The target is the bacterial toxin HigB-2.

Target sequence: MKSVFVESTIFEKYRDEYLSDEEYRLFQAELMLNPKLGDVIQGTGGLRKIRVASKGKGKRGGSRIIYYFLDEKRRFYLLTIYGKNEMSDLNANQRKQLMAFMEAWRNEQS

Starting nanobody, numbered sequentially along the chain: QVQLVETGGGLVQPGGSLRLSCTASGFDFRDSVMTWYRQAPGKQRELVAVIASLGGLTNYTDSVRGRFTISRDNTKNMVYLQMNSLKPEDTAVYYCNVVGNSSWGQGTQVTVSS

In silico complex, binder last:
């Protein structure tokens, strides 16, 4: 059974600002060993937030990645990446949009 | 009364490109999550791409990642699907929809054949 990483367009666009290729590879390996390592974000239908070390990017330490793990397919959906203090609190409408987005994305499973 | 009108389909050779358009009305488009689905003969309808207004979030099914791009224009209530590097396996009727809606438009036929 193989794990698959699917990047959102935003994650793909900004990943290199926060992570080297080696840091990204190590992050992926870490998630494959422990898919539920990130903390669940309440009210989002199971999205998780995880802090990832990032060096040499000009940002204050650590990046955060929001992801979803689809256990039935062992698939990781990487939604966004951002630095410490770059993201404001999500309001109720934004959480509803994230939930709807992930529900549509999950319906792709077979 | 959700209304969804798909246009832009056609016959194209492998490796070609098409741009599908979806005109949407009857709901709050700016706060919606919009999708493209496709249905090939003899197969179940499958999700192709999804786009939210929040943060420009998009995603794609694995078979089209890197080749298709979903986008939206909230001022025109339109969703687009740019399809590049088309393959015979992409042949299907393509449908747009809004998450939570169970009704479908007529779709637009895309045929990729040499």
């Amino acid at each position: 059974m193989k794990s698959v990483f699917v990047e959102s367009t935003i994650f793909e666009k900004y990943r290199d600002e926060y992570l080297s290729d080696e840091e990204y590879r190590l992050f992926q390996a870490e998630l494959m060993l422990n898919p539920k390592l990130g903390d669940v974000i309440q009210g989002t239908g199971g999205l998780r937030k995880i802090r990832v070390a990032s060096k040499g990017k000009g940002k204050r330490g650590g990046s955060r990645i929001i992801y979803y793990f689809l256990d039935e397919k062992r698939r990781f959906y990487l939604l966004t990446i951002y630095g410490k203090n770059e993201m404001s609190d999500l309001n109720a409408n934004q959480r509803k949009q994230l939930m709807a987005f992930m529900e549509a994305w999950r319906n792709e499973q077979s | 009364q959700v209304q969804l009108v798909e246009t832009g389909g056609g016959l194209v050779q492998p490796g070609g490109s098409l741009r599908l358009s979806c005109t949407a009305s009857g709901f709050d488009f700016r706060d919606s999550v919009m999708t493209w689905y496709r249905q090939a003969p003899g197969k179940q309808r499958e999700l192709v791409a999804v786009i939210a207004s929040l943060g420009g979030l998009t995603n794609y099914t694995d078979s089209v990642r890197g080749r298709f791009t979903i986008s939206r224009d909230n001022t025109k209530n339109m969703v687009y699907l740019q399809m590049n590097s088309l393959k015979p396996e992409d042949t299907a009727v393509y449908y747009c929809n809004v998450v939570g809606n169970s009704s479908w438009g007529q779709g637009t036929q895309v045929t990729v054949s040499s």

Nothing here was measured in a binding experiment: all structures and outcomes came from computational prediction.

## Variant 1: L57Y

The first substitution, L57Y, put a larger, aromatic side chain with a hydroxyl into the nanobody's CDR2. The starting design had no reliably predicted position on the toxin, so L57 had no known partners. The variant ranked worse than the start, which remained the incumbent. Its placement was also uncertain, leaving no contacts to explain the drop.

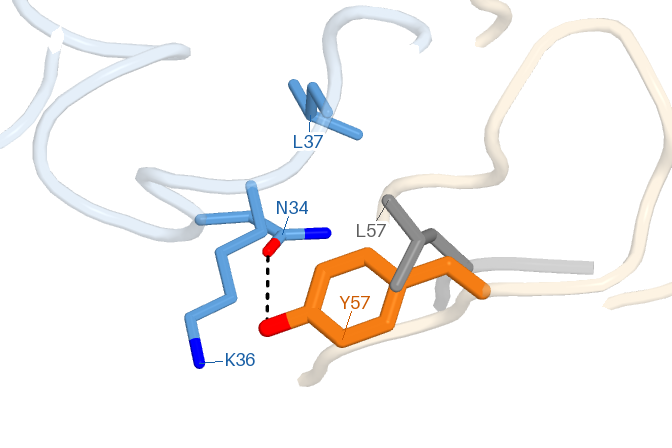
L57Y near target N34, K36 and L37, with the old binder laid onto the new pose; in the close-ups the old side chain is gray, the new one orange and target residues blue. In every panel, a dashed line is a polar contact in that particular model; only those that persist from model to model count as bonds in the text.

## Variant 2: V33W

V33W exchanged a small CDR1 valine, whose contacts were likewise unknown, for the bulkiest side chain. It scored below the incumbent and was dropped. Tryptophan can anchor an interface when a cavity awaits it, but no dependable binding mode emerged here.

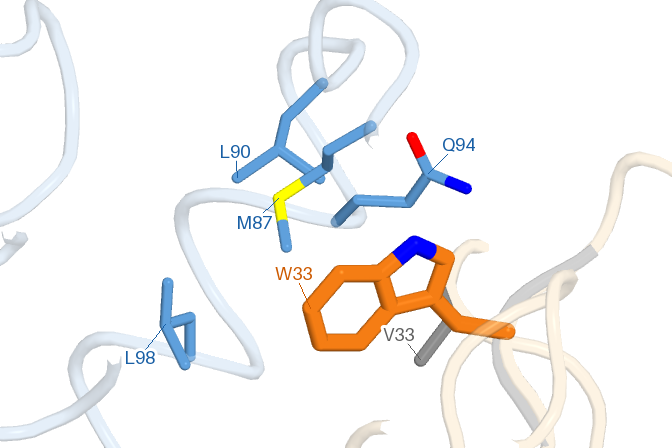
V33W with target M87, L90, Q94 and L98, the old binder laid onto the new pose.

## Variant 3: V99I

In CDR3, V99I added one carbon to another valine with no established partner. This variant ranked worse than the incumbent. The complex was still too uncertain to say why so modest a change counted against it.

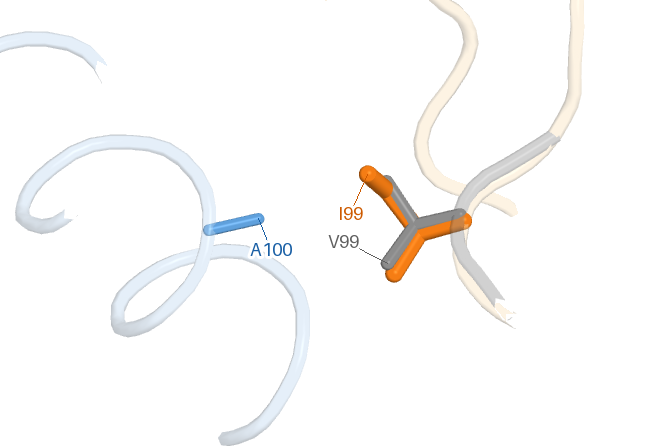
V99I beside target A100, with the old binder laid onto the new pose.

## Variant 4: I51V

I51V removed one carbon from a CDR2 isoleucine that had no trustworthy contacts. The variant scored about level with the incumbent and was not kept. Both residues are branched and hydrophobic, and neither gave the nanobody a settled position.

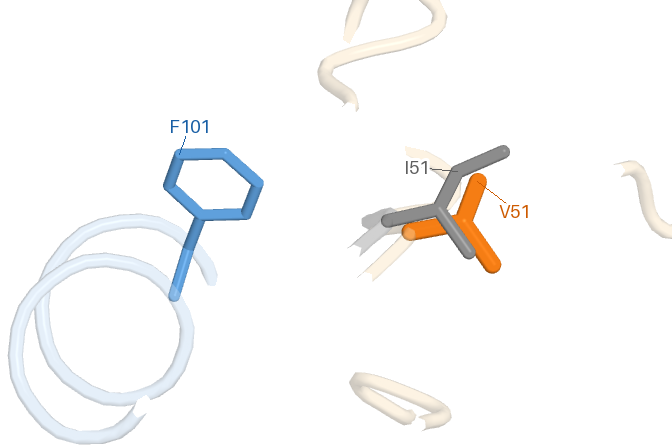
I51V shown with target F101.

## Variant 5: D31E

D31E lengthened an acidic CDR1 side chain, again without known partners, while preserving its charge. The ranking hardly moved, and the starting design stayed the incumbent. The extra reach did not resolve where the nanobody sat.

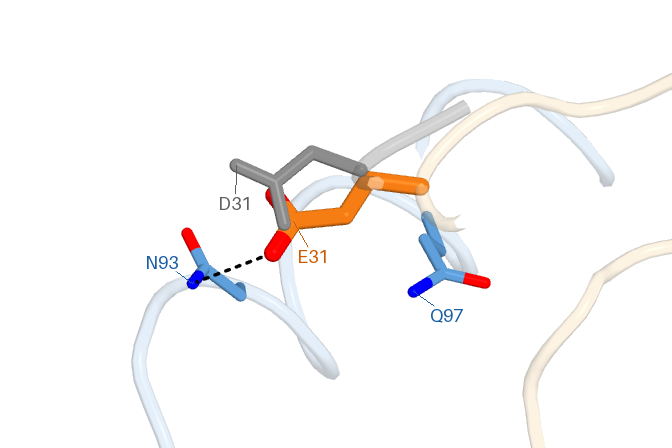
D31E shown with target N93 and Q97.

## Variant 6: G55F/T58Q

G55F/T58Q changed two CDR2 residues, neither with assignable contacts, giving a glycine an aromatic ring and replacing a threonine with a longer amide. The pair ranked far better and became the incumbent.

The nanobody now had a credible pose. Its F55 nestled among target strand residues I66, T80 and Y82, loop residues M87 and L90, and helix residue L98. Its Q58 lay against target T9 and I10 and made a main-chain hydrogen bond to the backbone of T9. The ring plausibly filled a largely hydrophobic pocket that glycine could not, while Q58 secured the neighboring stretch of chain. Because the substitutions arrived together, neither could be given sole credit.

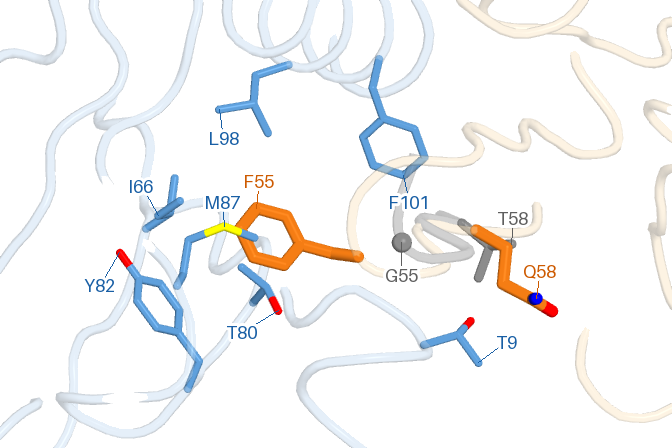
G55F/T58Q among target T9, I66, T80, Y82, M87, L98 and F101.

## Variant 7: S53T

S53T added a methyl group to a CDR2 serine that only grazed target Q97. The variant scored above the incumbent and replaced it. T53 made the same marginal contact, so the interface offered no clear explanation. Threonine's branching may have steadied the loop that carried F55.

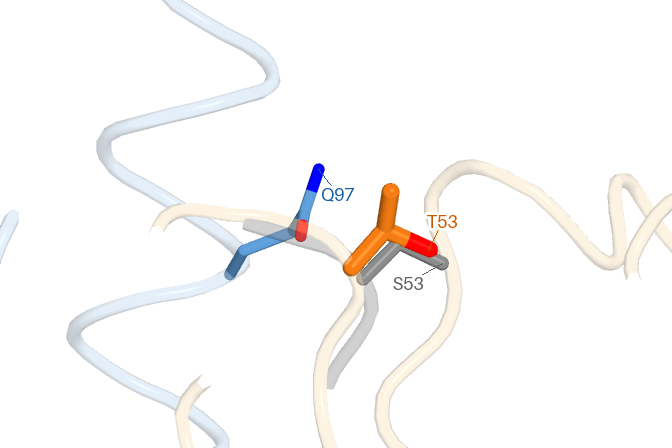
S53T beside target Q97.

## Variant 8: G56S/L57F

G56S/L57F enlarged two adjacent CDR2 residues. G56 had brushed target I10, while L57 had rested against target L79 and F101. This variant ranked far worse and was discarded.

S56 still only brushed I10, and F57 reached target I66, T80 and L98 as well as the leucine's partners. However, binder F55 lost target Y82 and L98, and binder Y60 lost target T9. The new ring may have competed with F55 for the same pocket, or the loop may have needed glycine's flexibility at 56. Either way, a wider reach for one residue did not mean a better interface.

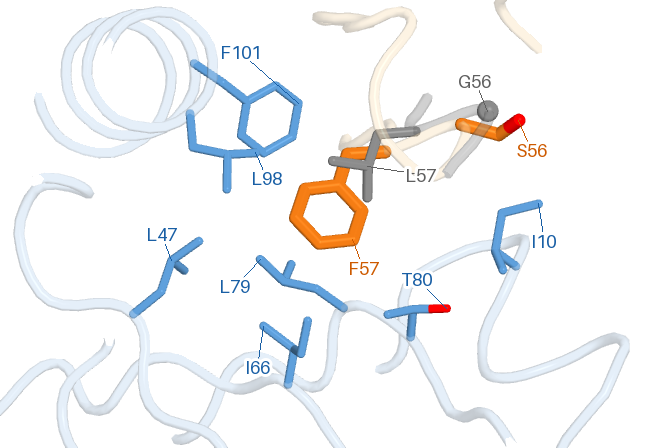
G56S/L57F with target I10, L47, I66, L79, T80, L98 and F101.

## Variant 9: D31N

D31N removed the charge from a CDR1 aspartate that hydrogen-bonded to target N93. It ranked about the same as the incumbent and was not adopted. N31 leaned on N93 and bonded to target Q97 instead, and binder T53 gained a backbone hydrogen bond to Q97. One polar arrangement apparently served as well as the other, suggesting that the negative charge was dispensable.

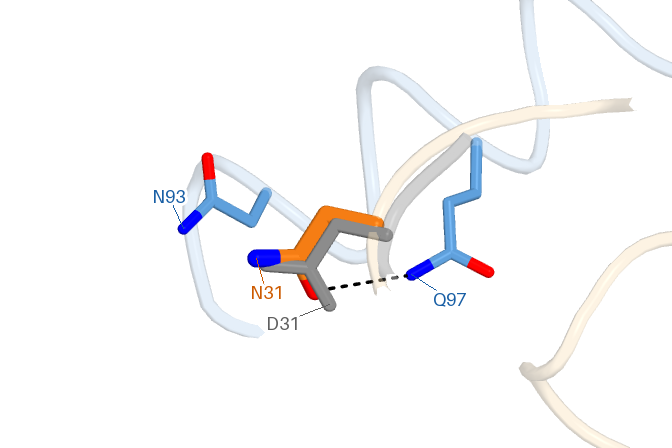
D31N with target N93 and Q97.

## Variant 10: R30V

R30V replaced a long, positive CDR1 side chain, in only faint contact with target Q97, with a short hydrophobic one. The score was essentially unchanged, and R30 stayed. Valine was just as peripheral, so this position probably contributed little.

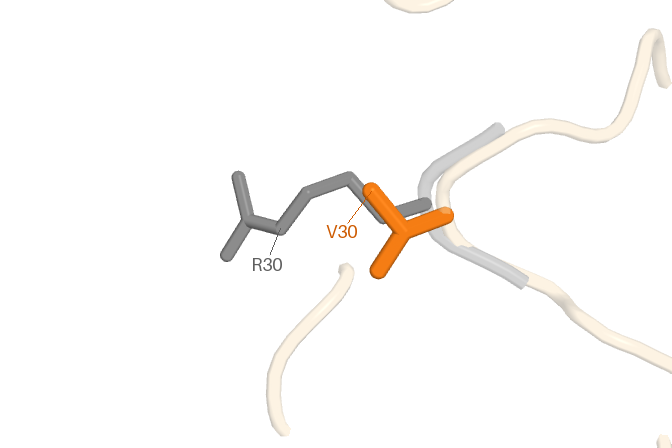
R30V, with no target residue close enough to be drawn.

## Variant 11: Q58S

Q58S shortened the CDR2 glutamine that lay against target I10 and shared a backbone hydrogen bond with target T9. The variant scored far below the incumbent, and Q58 was retained.

S58 merely skimmed target S8, T9, I10 and F101, and the hydrogen bond was gone. Binder V50, L54 and F55 also lost touch with target A104, L90 and Y82, respectively. Serine has the same backbone atoms as glutamine, so the longer side chain probably helped hold the main chain in place. This single substitution showed that Q58 mattered alongside F55.

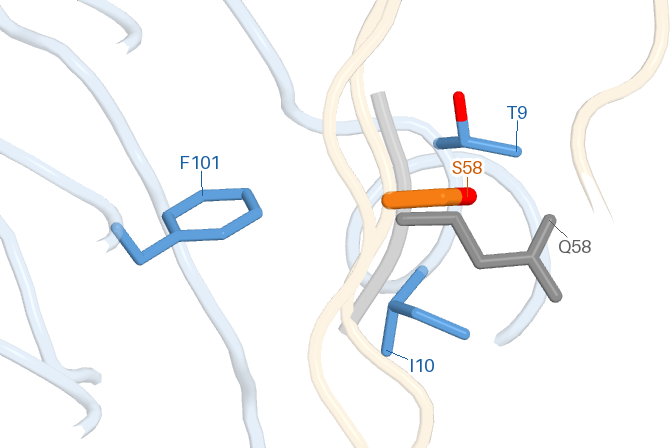
Q58S with target T9, I10 and F101.

## Variant 12: L54F

L54F placed a second ring directly before F55 in CDR2. The leucine had contacted target L90, Q94, Q97 and L98, with a backbone hydrogen bond to Q97. The substitution ranked worse and was set aside.

F54 kept all those contacts and added target M87, and binder T53 gained its backbone bond to Q97. Yet binder F55 came away from target I66, L90 and L98. Extra bulk beside F55 seemed to unseat it, at a cost the new contacts did not repay.

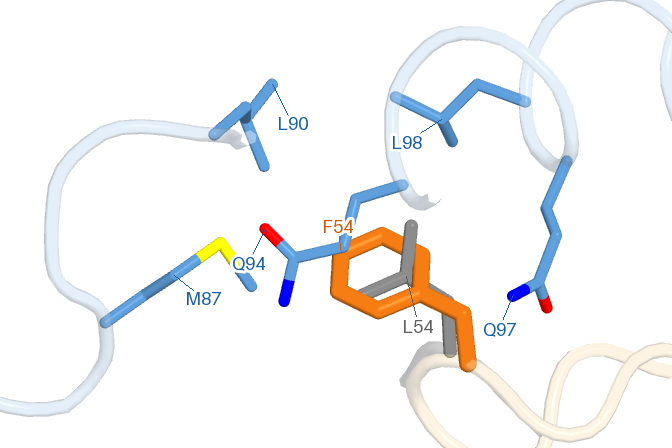
L54F among target M87, L90, Q94, Q97 and L98.

## Variant 13: L54I/L57I

L54I/L57I moved the branch point of both CDR2 leucines closer to the backbone. L54 had touched target L90, Q94, Q97 and L98, and L57 had touched target L79 and F101. The pair scored below the incumbent, so both leucines stayed.

I54 lost L90 but kept the backbone bond to Q97, and I57 retained only F101. Binder V50 also lost target A104, and binder R65 lost a hydrogen bond to target T9. Isoleucine's shape may have kept position 57 from reaching the strand at L79, although the two substitutions could not be judged separately.

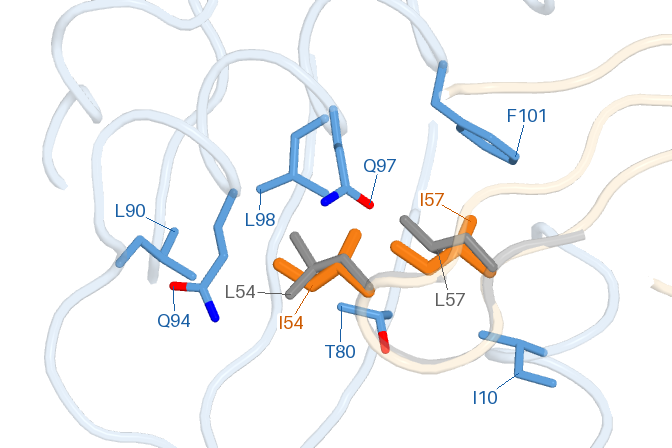
L54I/L57I with target I10, T80, L90, Q94, Q97, L98 and F101.

## Variant 14: N59F

N59F made an aromatic residue of a CDR2 asparagine that sat against target W105. It ranked worse than the incumbent and was not carried forward.

F59 met both target F101 and W105, and binder Q58 gained a backbone hydrogen bond to target T9. Meanwhile, binder F55 lost target L90, Q58 lost target I10, and binder R65 lost its bond to T9. The ring suited its aromatic neighbors chemically, but accommodating it probably shifted the surrounding interface.

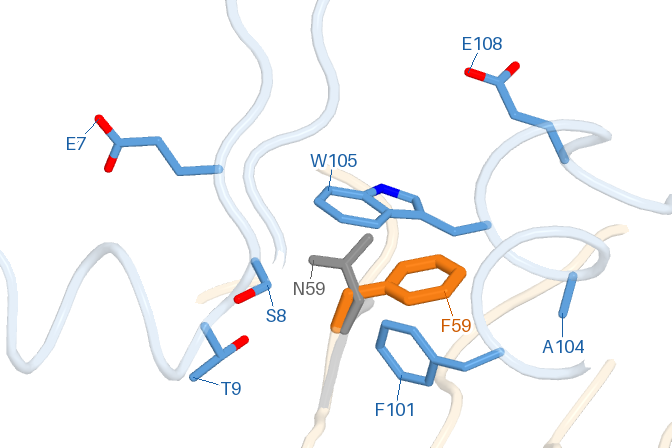
N59F with target E7, S8, T9, F101, A104, W105 and E108.

## Variant 15: V50I

V50I extended a CDR2 valine that lay against F101 and A104 on the target helix. The variant scored below the incumbent, leaving valine in place. Despite being larger, I50 touched only F101. The added carbon may have fitted poorly against the helix, though the contacts gave little evidence of the cause.

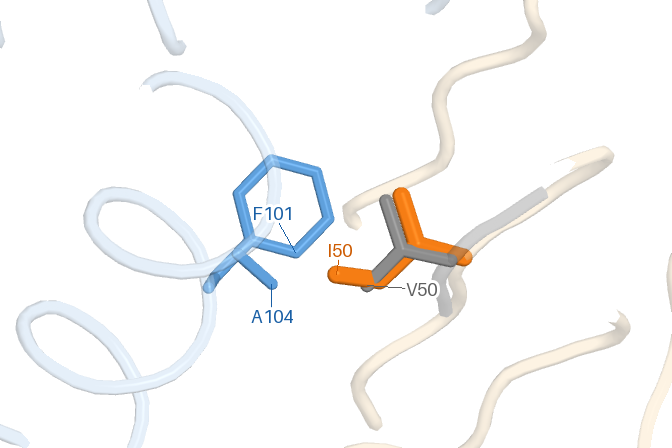
V50I beside target F101 and A104.

## Variant 16: L54V

L54V trimmed the CDR2 leucine that contacted target L90, Q94, Q97 and L98 and made a backbone bond to Q97. This variant ranked better and became the incumbent.

V54 gave up L90 but preserved the rest. Binder D31 settled against target N93 and binder T53 gained the backbone bond to Q97, while binder V50 lost target A104. The T53 bond had also appeared in variants that did not improve, so it was hardly a sufficient explanation. Since phenylalanine scored below leucine and valine above it, a compact side chain probably left the loop more room to sit against the helix.

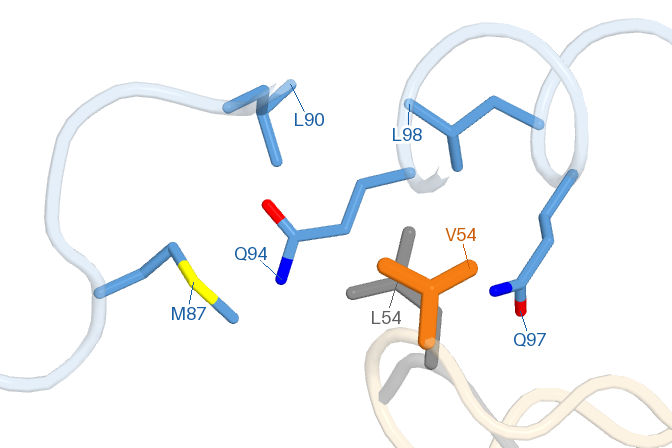
L54V with target M87, L90, Q94, Q97 and L98.

## What the predictions favor

The best design carried S53T/L54V/G55F/T58Q. It ranked far better than the start and had a confidently predicted interface.

Final sequence: QVQLVETGGGLVQPGGSLRLSCTASGFDFRDSVMTWYRQAPGKQRELVAVIATVFGLQNYTDSVRGRFTISRDNTKNMVYLQMNSLKPEDTAVYYCNVVGNSSWGQGTQVTVSS

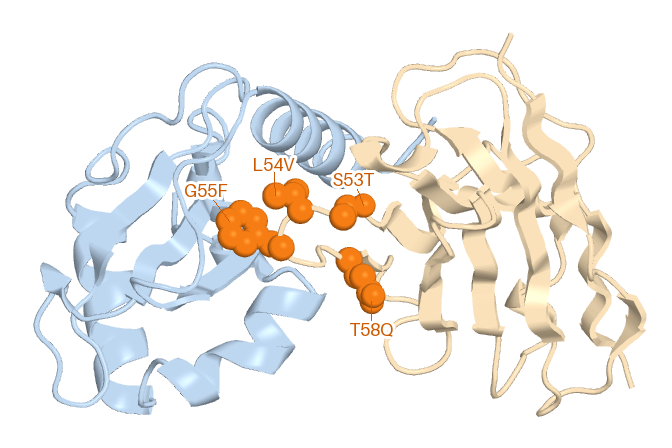
The final complex, with the target pale blue, the binder pale orange and side chains that differ from the start as orange spheres.

CDR2 carried most of the modelled interface. The predictions favored an aromatic ring at binder position 55, in the target pocket lined by I66, T80, Y82, M87, L90 and L98. They paired it with glutamine at 58, whose backbone bonded to target T9. Threonine at 53 and a compact valine at 54 suited the helix around target Q97, while binder V50 and L57 supplied aliphatic contacts to target F101, with L57 also reaching L79.

Polar residues bordered this core. Binder N59 hydrogen-bonded to target T9, binder D31 did so to target N93, and framework R65 formed a salt bridge with target E12. Binder V33 and V99 met the helix at target A100, and other framework residues touched target T9, E108 and S110. Binder positions 30 and 31 tolerated the changes tried.

The predictions disfavored serine at binder position 58, isoleucine at 50, and changing 57 together with 54 or 56 in the ways tested. Above all, they favored one well-seated ring with modest neighbors: every variant that added phenylalanine at 54, 57 or 59 cost F55 some of its contacts and ranked worse.